Scientist: How does a small helical binder hold on to a site where arginines and lysines sit among a phenylalanine, a histidine and a few acidic groups, much of it chemistry that water already serves well? The target is a C-GCAxxG-C-C family protein from Youngiibacter, and the binder has 79 residues.

Target sequence: MSESNETNLDKMMERAEVSAKGYFREGFNCSECVFQSFLDLGLTDLPREVIALSSGFGGGIGMTRNTCGALLGAAMSVAAVKGRKDPKAKEDIKERIEELYSEGGIYSIFSSLVKEFEEKYGTVSCKEITDVYPDWHSRERKKNCQSIVGYAAALGVKYALKQI

Starting binder: GPEPPEDDSPSSLTRYVNAADAEPEQYSEEKMQRALDQFRRQVQRLKEAGELNRDIDSQLDFVEDSFEEMIEAIRRRNQ

This is the structural model for those sequences.
């Protein structure tokens, strides 16, 4: 009766967005915000300690301001569901390669994620996104990055659950 | 719940703001103002203890702004 106009996907995307923005206030870095908000949804059996894999990617990988840490957190979220848990599962090397490169294969999911992020922001670069602000500690930079963290968290859920 | 946490550390108070962001209709302006006052007192204690640097201060300023924005949003909704 009440399954009405809300989709489970839309609810999870919205929950992840809100949670990730909240983690940004709690001293999590941008990658940690996104990946932790995903892990909170219970969509993977990975142990909670895998959050540690996200720490080095904040500030565009250790404050080098390369790839946006929020986007990298979204990629980790997708990988937690769609990543190869055993890259040797196919015995044939050709099949291992096809799993990655084929239409609808693993890389196509991640490239679609990145394309959608890039369509929204015009770039994937932390440096390009943040150079328009006075400095790293500016209020405007933090507000903008918090918004990006929320968007990337929702995007991670979308692509983690996307059917090919 | 809508009650401020008994642990008034900055991280506990920040989670209170985060909960209000998720479910804003459950929180009153008065309760949010009390949480902001508690947050400010804890920030002042850290300052007096010599435990702030630019990175920490910047983060805590951002959290304070978040409290103020939430309170203003509650005021607008109730008017």
């Amino acid at each position: 009766m009440s399954e009405s106009n809300e989709t489970n996907l839309d609810k999870m995307m919205e929950r992840a967005e809100v949670s990730a923005k909240g983690y940004f206030r709690e001293g999590f870095n941008c990658s940690e915000c996104v990946f932790q908000s995903f892990l909170d949804l219970g969509l993977t059996d990975l142990p909670r300690e895998v959050i540690a894999l996200s720490s080095g990617f904040g500030g565009g990988i250790g404050m080098t301001r390369n790839t946006c840490g929020a986007l990298l957190g979204a990629a980790m979220s997708v990988a937690a569901v769609k990543g190869r848990k055993d890259p040797k599962a196919k015995e044939d090397i050709k099949e291992r390669i096809e799993e990655l490169y084929s239409e609808g294969g693993i890389y196509s999911i991640f490239s679609s994620l990145v394309k959608e992020f890039e369509e929204k922001y015009g770039t994937v670069s932390c440096k390009e996104i943040t150079d328009v602000y006075p400095d790293w500690h500016s209020r405007e930079r933090k507000k903008n990055c918090q918004s990006i963290v929320g968007y990337a968290a929702a995007l991670g859920v979308k692509y983690a659950l996307k059917q090919i | 719940g809508p009650e401020p946490p008994e642990d008034d550390s900055p991280s506990s108070l920040t989670r209170y703001v985060n909960a209000a962001d998720a479910e804003p209709e459950q929180y009153s302006e008065e309760k949010m103002q009390r949480a902001l006052d508690q947050f400010r007192r804890q920030v002042q204690r850290l300052k007096e203890a010599g435990e702030l640097n630019r990175d920490i201060d910047s983060q805590l300023d951002f959290v304070e702004d978040s409290f103020e924005e939430m309170i203003e949003a509650i005021r607008r909704r109730n008017q």

Colleague: The structures and effects here all come from computed predictions of the interface, not from measurement. At the start, binder helix 1 meets target G22, R25 and E26. Helix 3 reaches from target D135 and H137 across to F24, R25 and K143.

Scientist: What do R54D and Q59Y, both in helix 3, do?

Colleague: The variant comes out ahead in the prediction and becomes the running best. Position 54 gives up a salt bridge to target D135 and a hydrogen bond to H137. Binder Q59 hydrogen-bonds to target K142 and the backbone of F24 and R25, whereas the tyrosine lies against R25 and G27 and bonds to the G27 backbone. That packing may outweigh the lost bonds, but the changes come together.

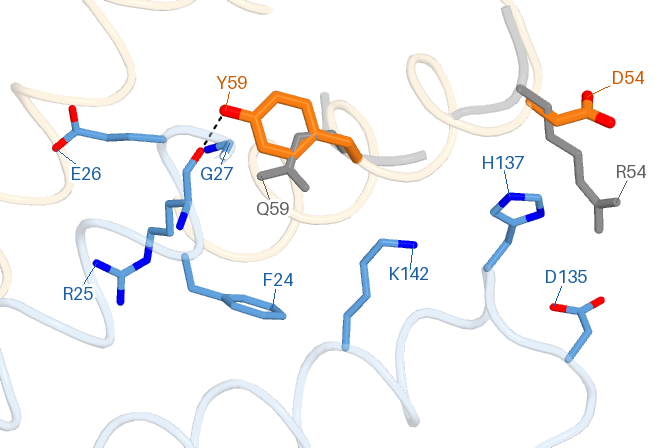
Q59Y and R54D, with old side chains in gray, new ones in orange, and target residues including R25, G27, D135 and H137 in blue. Throughout, dashed lines are the polar contacts of just the one model drawn; the text goes by what most predictions agree on, which may be fewer bonds.

Scientist: And G1S, Y59N and F62M on top of that?

Colleague: Predicted affinity falls sharply, so the running best stays. Binder G1, in a loop, has no lasting target contact, but the other changes remove the tyrosine ring and the phenyl ring that rests on target F24, K142, K143 and Q146. The variant cannot be placed reliably, so its contacts offer no explanation.

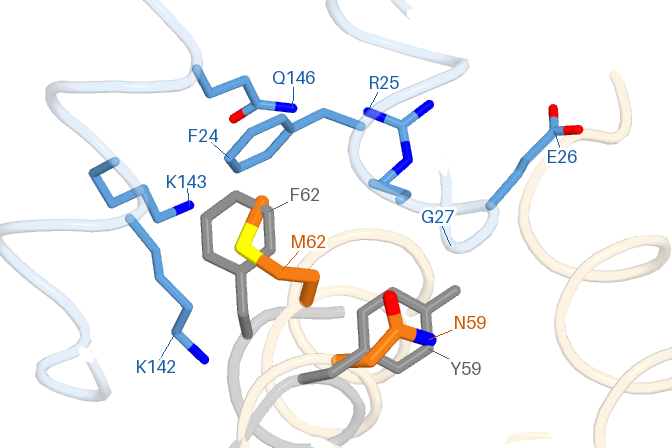
Y59N and F62M beside target F24, R25, G27, K142, K143 and Q146.

Scientist: What if Y59N and F62M come with S66D instead?

Colleague: This combination is favored by the calculation, and all three changes carry forward. Binder N59 bonds to the backbone of target R25, and M62 settles against target F24, R25, K142 and Q146. Where serine 66 offers target R25 a hydrogen bond, aspartate forms salt bridges with R25 and K143 and a hydrogen bond with Q146. An acid between two bases plausibly anchors the helix, although the previous variant also differs by G1S.

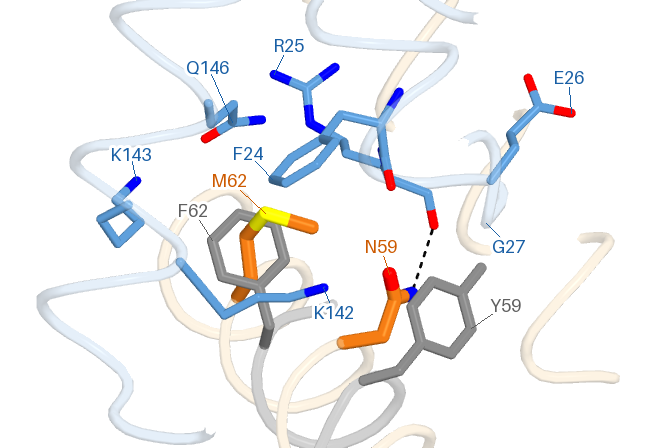
F62M and Y59N with target F24, R25, K142, K143 and Q146.

Scientist: How do S58Y and D65E fare on that same helix?

Colleague: They come out behind in the prediction and are dropped. The tyrosine touches target H137 and K142, as the serine already does. The longer acid at 65 stays against target K143 but loses the salt bridge to R139, and binder V17 leaves target R25. Keeping the charge may not be enough when the reach changes.

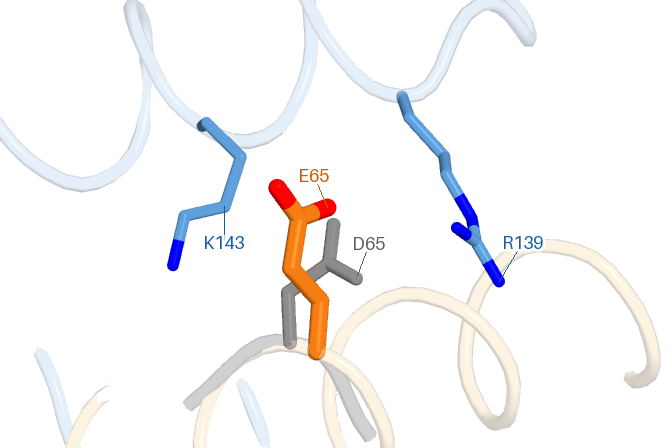
D65E near target R139 and K143.

Scientist: What about R34E with D54R?

Colleague: Predicted affinity is about level, and the running best stands. Position 34, in helix 2, has no stable contact either way. Arginine 54 still lies against target H137 and regains the salt bridge to D135, perhaps one too exposed to water to add much.

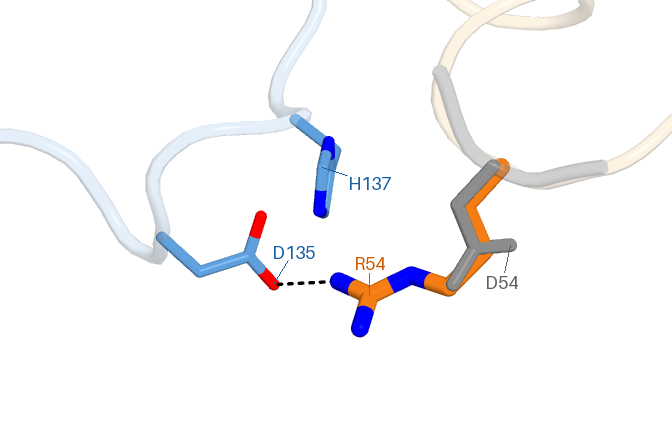
D54R beside target D135 and H137.

Scientist: Suppose the changes are A22S, D61Y and D66E.

Colleague: The calculation disfavors them, so none is kept. Binder position 22, in helix 1, only grazes target V18 with either residue. Tyrosine 61 forfeits the aspartate's salt bridge to target R139. Glutamate 66 still pairs with target R25 but loses K143 and Q146. Those missing polar links are a likely cause, though their shares cannot be separated.

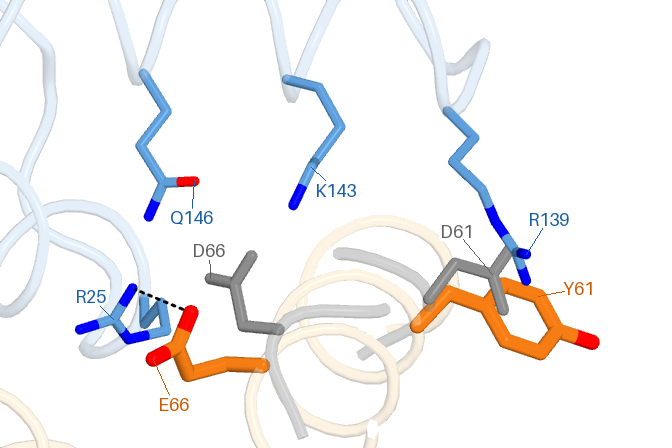
D66E and D61Y with target R25, R139, K143 and Q146.

Scientist: And R34E and D54R together with D55E?

Colleague: The prediction is essentially unchanged, and so is the running best. Position 34 still makes no lasting contact, and arginine 54 again pairs with target D135. Glutamate 55 keeps the aspartate's hydrogen bond to target H137, adds packing there and forms a salt bridge with K142. Extra contacts need not mean higher predicted affinity.

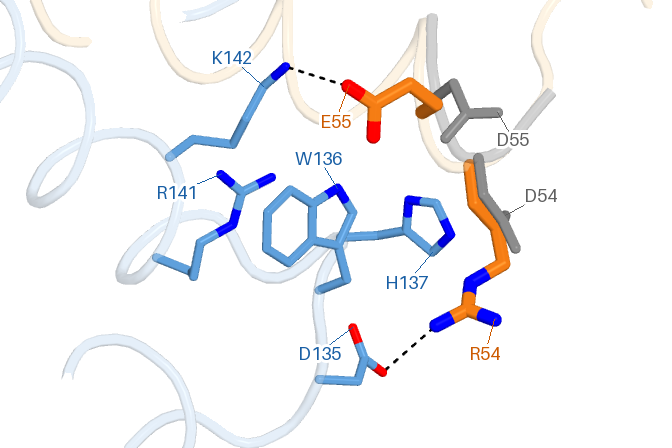
D55E and D54R near target D135, H137 and K142.

Scientist: What happens with N59D, M62F and D66S?

Colleague: The variant comes out far behind in the prediction and is set aside. It has no dependable docked arrangement from which to read contacts. However, it differs from the earlier R54D and Q59Y design only in having aspartate for tyrosine at 59. Glutamine, tyrosine and asparagine can all bond to target backbone there, so I infer that the spot suits a neutral hydrogen-bond donor better than a carboxylate.

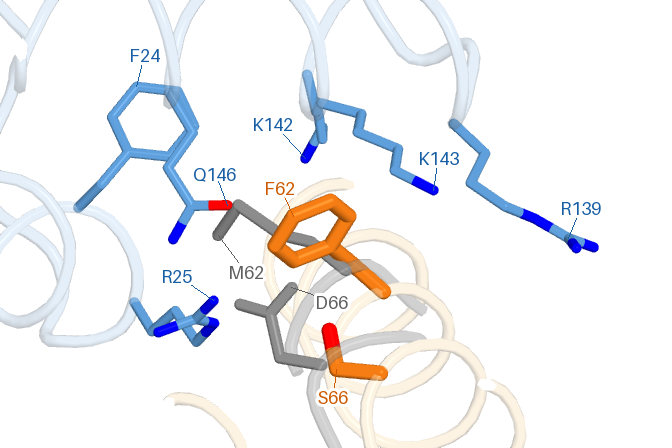
M62F and D66S with target F24, R25, K142, K143 and Q146.

Scientist: What do P10V and D55E give?

Colleague: Predicted affinity rises, making this the running best. Position 10, in helix 1, has no persistent target contact before or after. Glutamate 55 both bonds to and rests against target H137, where aspartate only bonds, and binder M62 gains contact with target K143. The added reach may help, or replacing proline may affect the helix. Since D55E brings no gain alongside R34E and D54R, it cannot take sole credit.

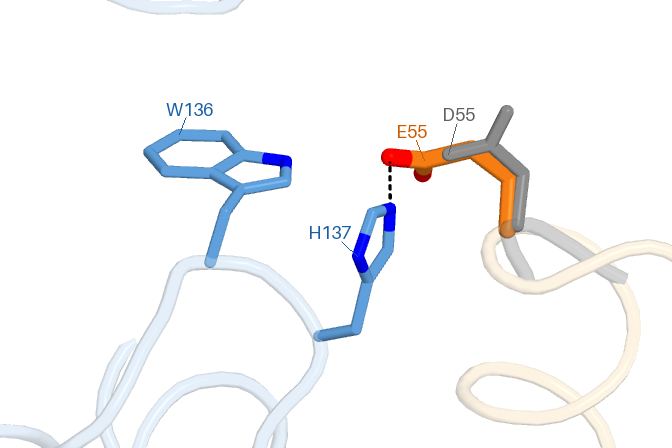
D55E beside target W136 and H137.

Scientist: From there, how about Q44R and D54R?

Colleague: The calculation gives roughly a tie, and neither is adopted. Position 44, in helix 2, does not steadily engage the target with either side chain. Arginine 54 adds the salt bridge to target D135 while staying against H137, again without a net benefit.

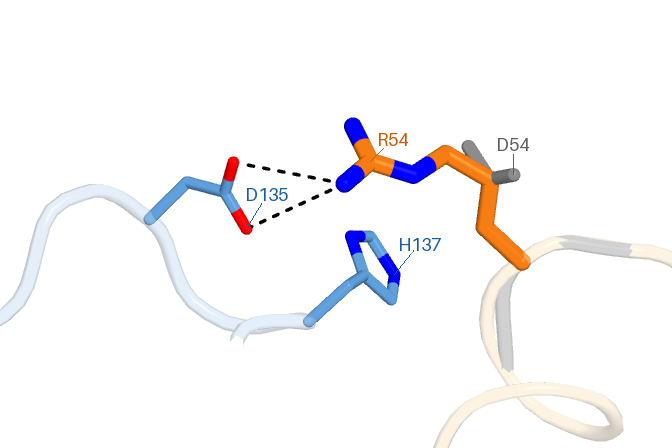
D54R with target D135 and H137.

Scientist: What is the effect of R15H, D21S and E69R?

Colleague: They are strongly disfavored by the calculation and left out. In helix 1, histidine 15 makes fuller contact with target E26, but serine 21 loses the salt bridge to target R25 and most of the packing against V18 and R25. In helix 3, arginine 69 replaces a salt bridge to target K143 with a nearby like charge. Lost attraction and added repulsion probably both contribute.

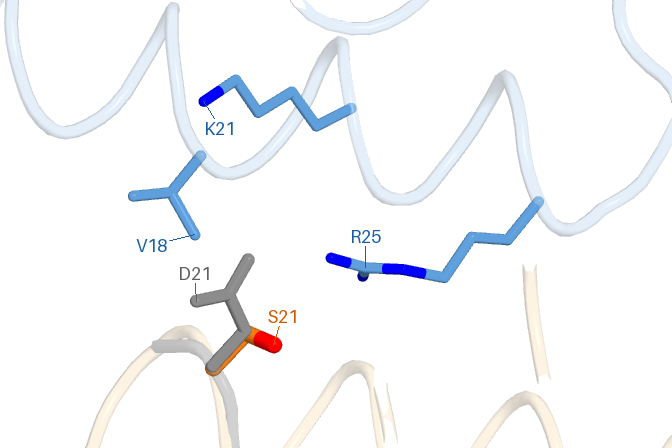
Binder D21S near target V18, K21 and R25.

Scientist: And E55A, M62F and D65Q?

Colleague: Predicted affinity falls a long way, and the running best holds. Alanine 55 cannot hydrogen-bond to target H137 and scarcely reaches it. Phenylalanine 62 keeps most of methionine's neighbors but misses target R25. Glutamine 65 touches target R139 without the salt bridge. Binder D66 also loses its bond to target Q146, suggesting a loosening along helix 3 with no single culprit.

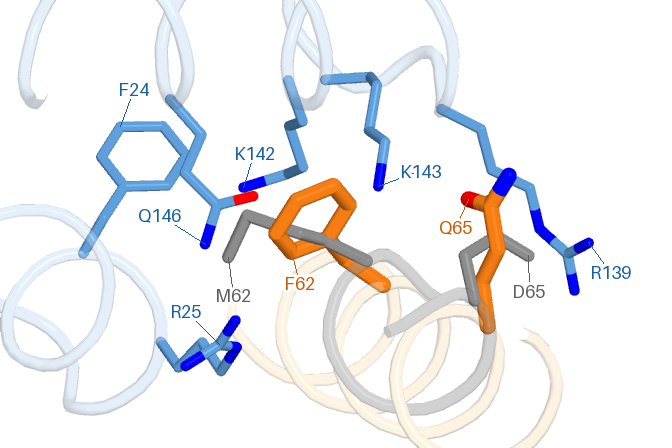
M62F and D65Q with target F24, R25, R139, K142, K143 and Q146.

Scientist: How does A22N with M62K compare?

Colleague: It lands far behind in the prediction and is discarded. No trustworthy placement emerges. In the running best, binder A22 only brushes target V18, while M62 lies among target F24, R25, K142, K143 and Q146. Lysine would bring positive charge into those basic surroundings, a plausible cause, though not an isolated one.

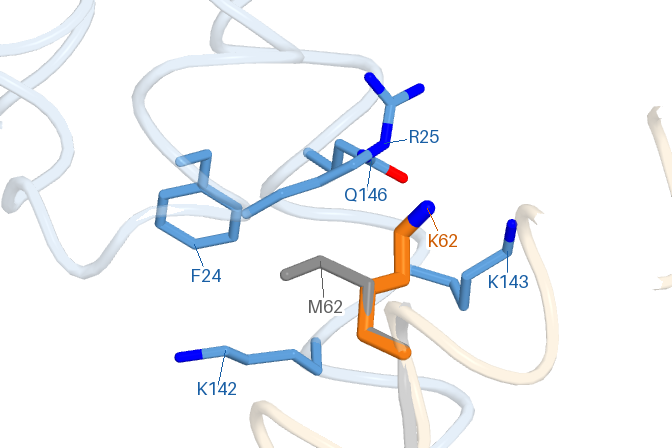
M62K, with the variant laid onto the earlier design's pose, among target F24, R25, K142, K143 and Q146.

Scientist: What about E55D and D66S?

Colleague: The pair is disfavored by the calculation and not retained. Aspartate 55 keeps the hydrogen bond to target H137 but loses the packing. Serine 66 hydrogen-bonds to target R25, giving up the salt bridges to R25 and K143 and the bond to Q146. A new salt bridge from binder E64 to target R139 apparently does not compensate.

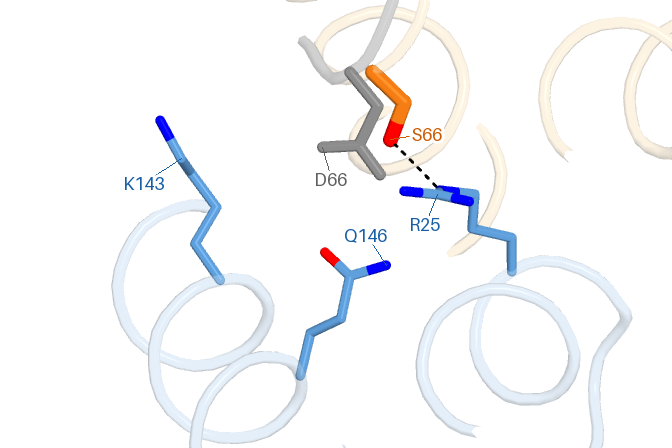
D66S beside target R25, K143 and Q146.

Scientist: And V63Q with D66E?

Colleague: Predicted affinity falls steeply, so both are dropped. Glutamine 63 lies against target R25 as valine does and adds a bond to its backbone. Glutamate 66 keeps target R25 and Q146 but again misses K143, which now pairs with binder D65. The longer acid may fit poorly, or glutamine may be costly to strip of water, but the contacts do not explain so large a fall.

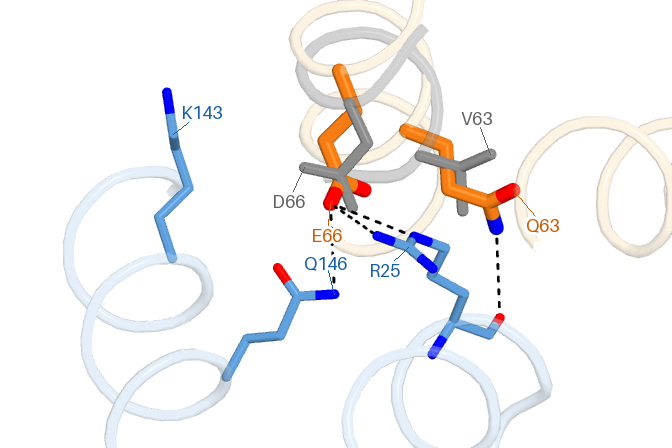
D66E and V63Q near target R25, K143 and Q146.

Scientist: What comes of D21E and D65N?

Colleague: The variant is about even in the prediction, leaving the running best in place. Binder E21 keeps the salt bridge to target R25 and adds one to target K21. Asparagine 65 trades the salt bridge with target R139 for a hydrogen bond to K143 while still touching both. The effects may cancel, or each may be small.

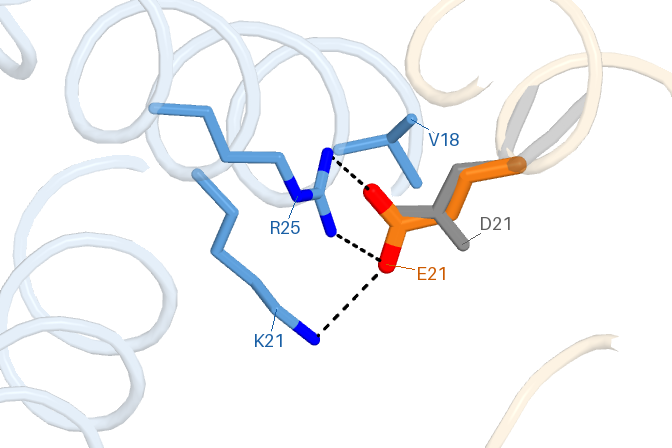
Binder D21E with target V18, K21 and R25.

Scientist: How about N18K, D65Y and D66S?

Colleague: The calculation heavily disfavors this variant, and it is not kept. Its position on the target is too uncertain to describe. The changes remove binder N18, which hydrogen-bonds to target R25, E26 and the G22 backbone, along with acids paired with target R139, R25 and K143. Adding a base while removing acids probably suits this surface poorly.

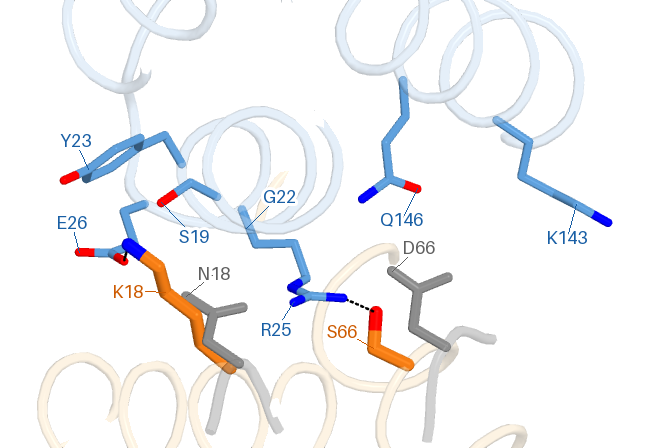
N18K and D66S with target G22, R25, E26, K143 and Q146.

Scientist: Which design is best overall?

Colleague: The one reached with P10V and D55E, which also carries R54D, Q59N, F62M and S66D relative to the start. It comes out far ahead of the starting binder in the prediction, with a confidently modelled interface.

Final binder: GPEPPEDDSVSSLTRYVNAADAEPEQYSEEKMQRALDQFRRQVQRLKEAGELNDEIDSNLDMVEDDFEEMIEAIRRRNQ

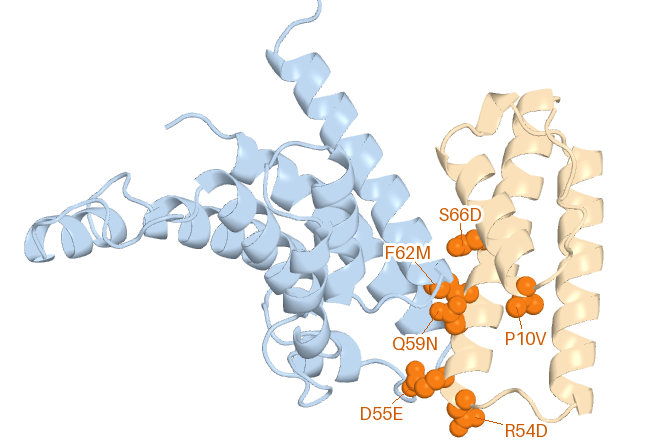
The whole final complex, with the target in pale blue, the binder in pale orange and side chains that differ from the start as orange spheres.

Scientist: So what does this target want from a binder?

Colleague: The predictions favor acids placed around an uncharged packing residue. On helix 3, M62 lies against target F24 and its basic neighbors, accompanied by a short acid, D66, that links target R25, K143 and Q146. Binder D61 and D65 pair with target R139, and E69 with target K143. Binder E55 holds target H137, while neutral N59 and small, nonpolar V63 meet target R25. Helix 1 approaches that same arginine with T14, V17, the amide of N18 and an acid at 21.

Designs with lysine at 18 or 62, arginine at 69, aspartate at 59, or glutamate or serine in place of D66 are disfavored, though most of that evidence comes from combined changes. Position 54 appears to tolerate either aspartate or arginine. Overall, the calculation favors negative charge of suitable reach facing the target's bases, with neutral side chains against its backbone and beside F24.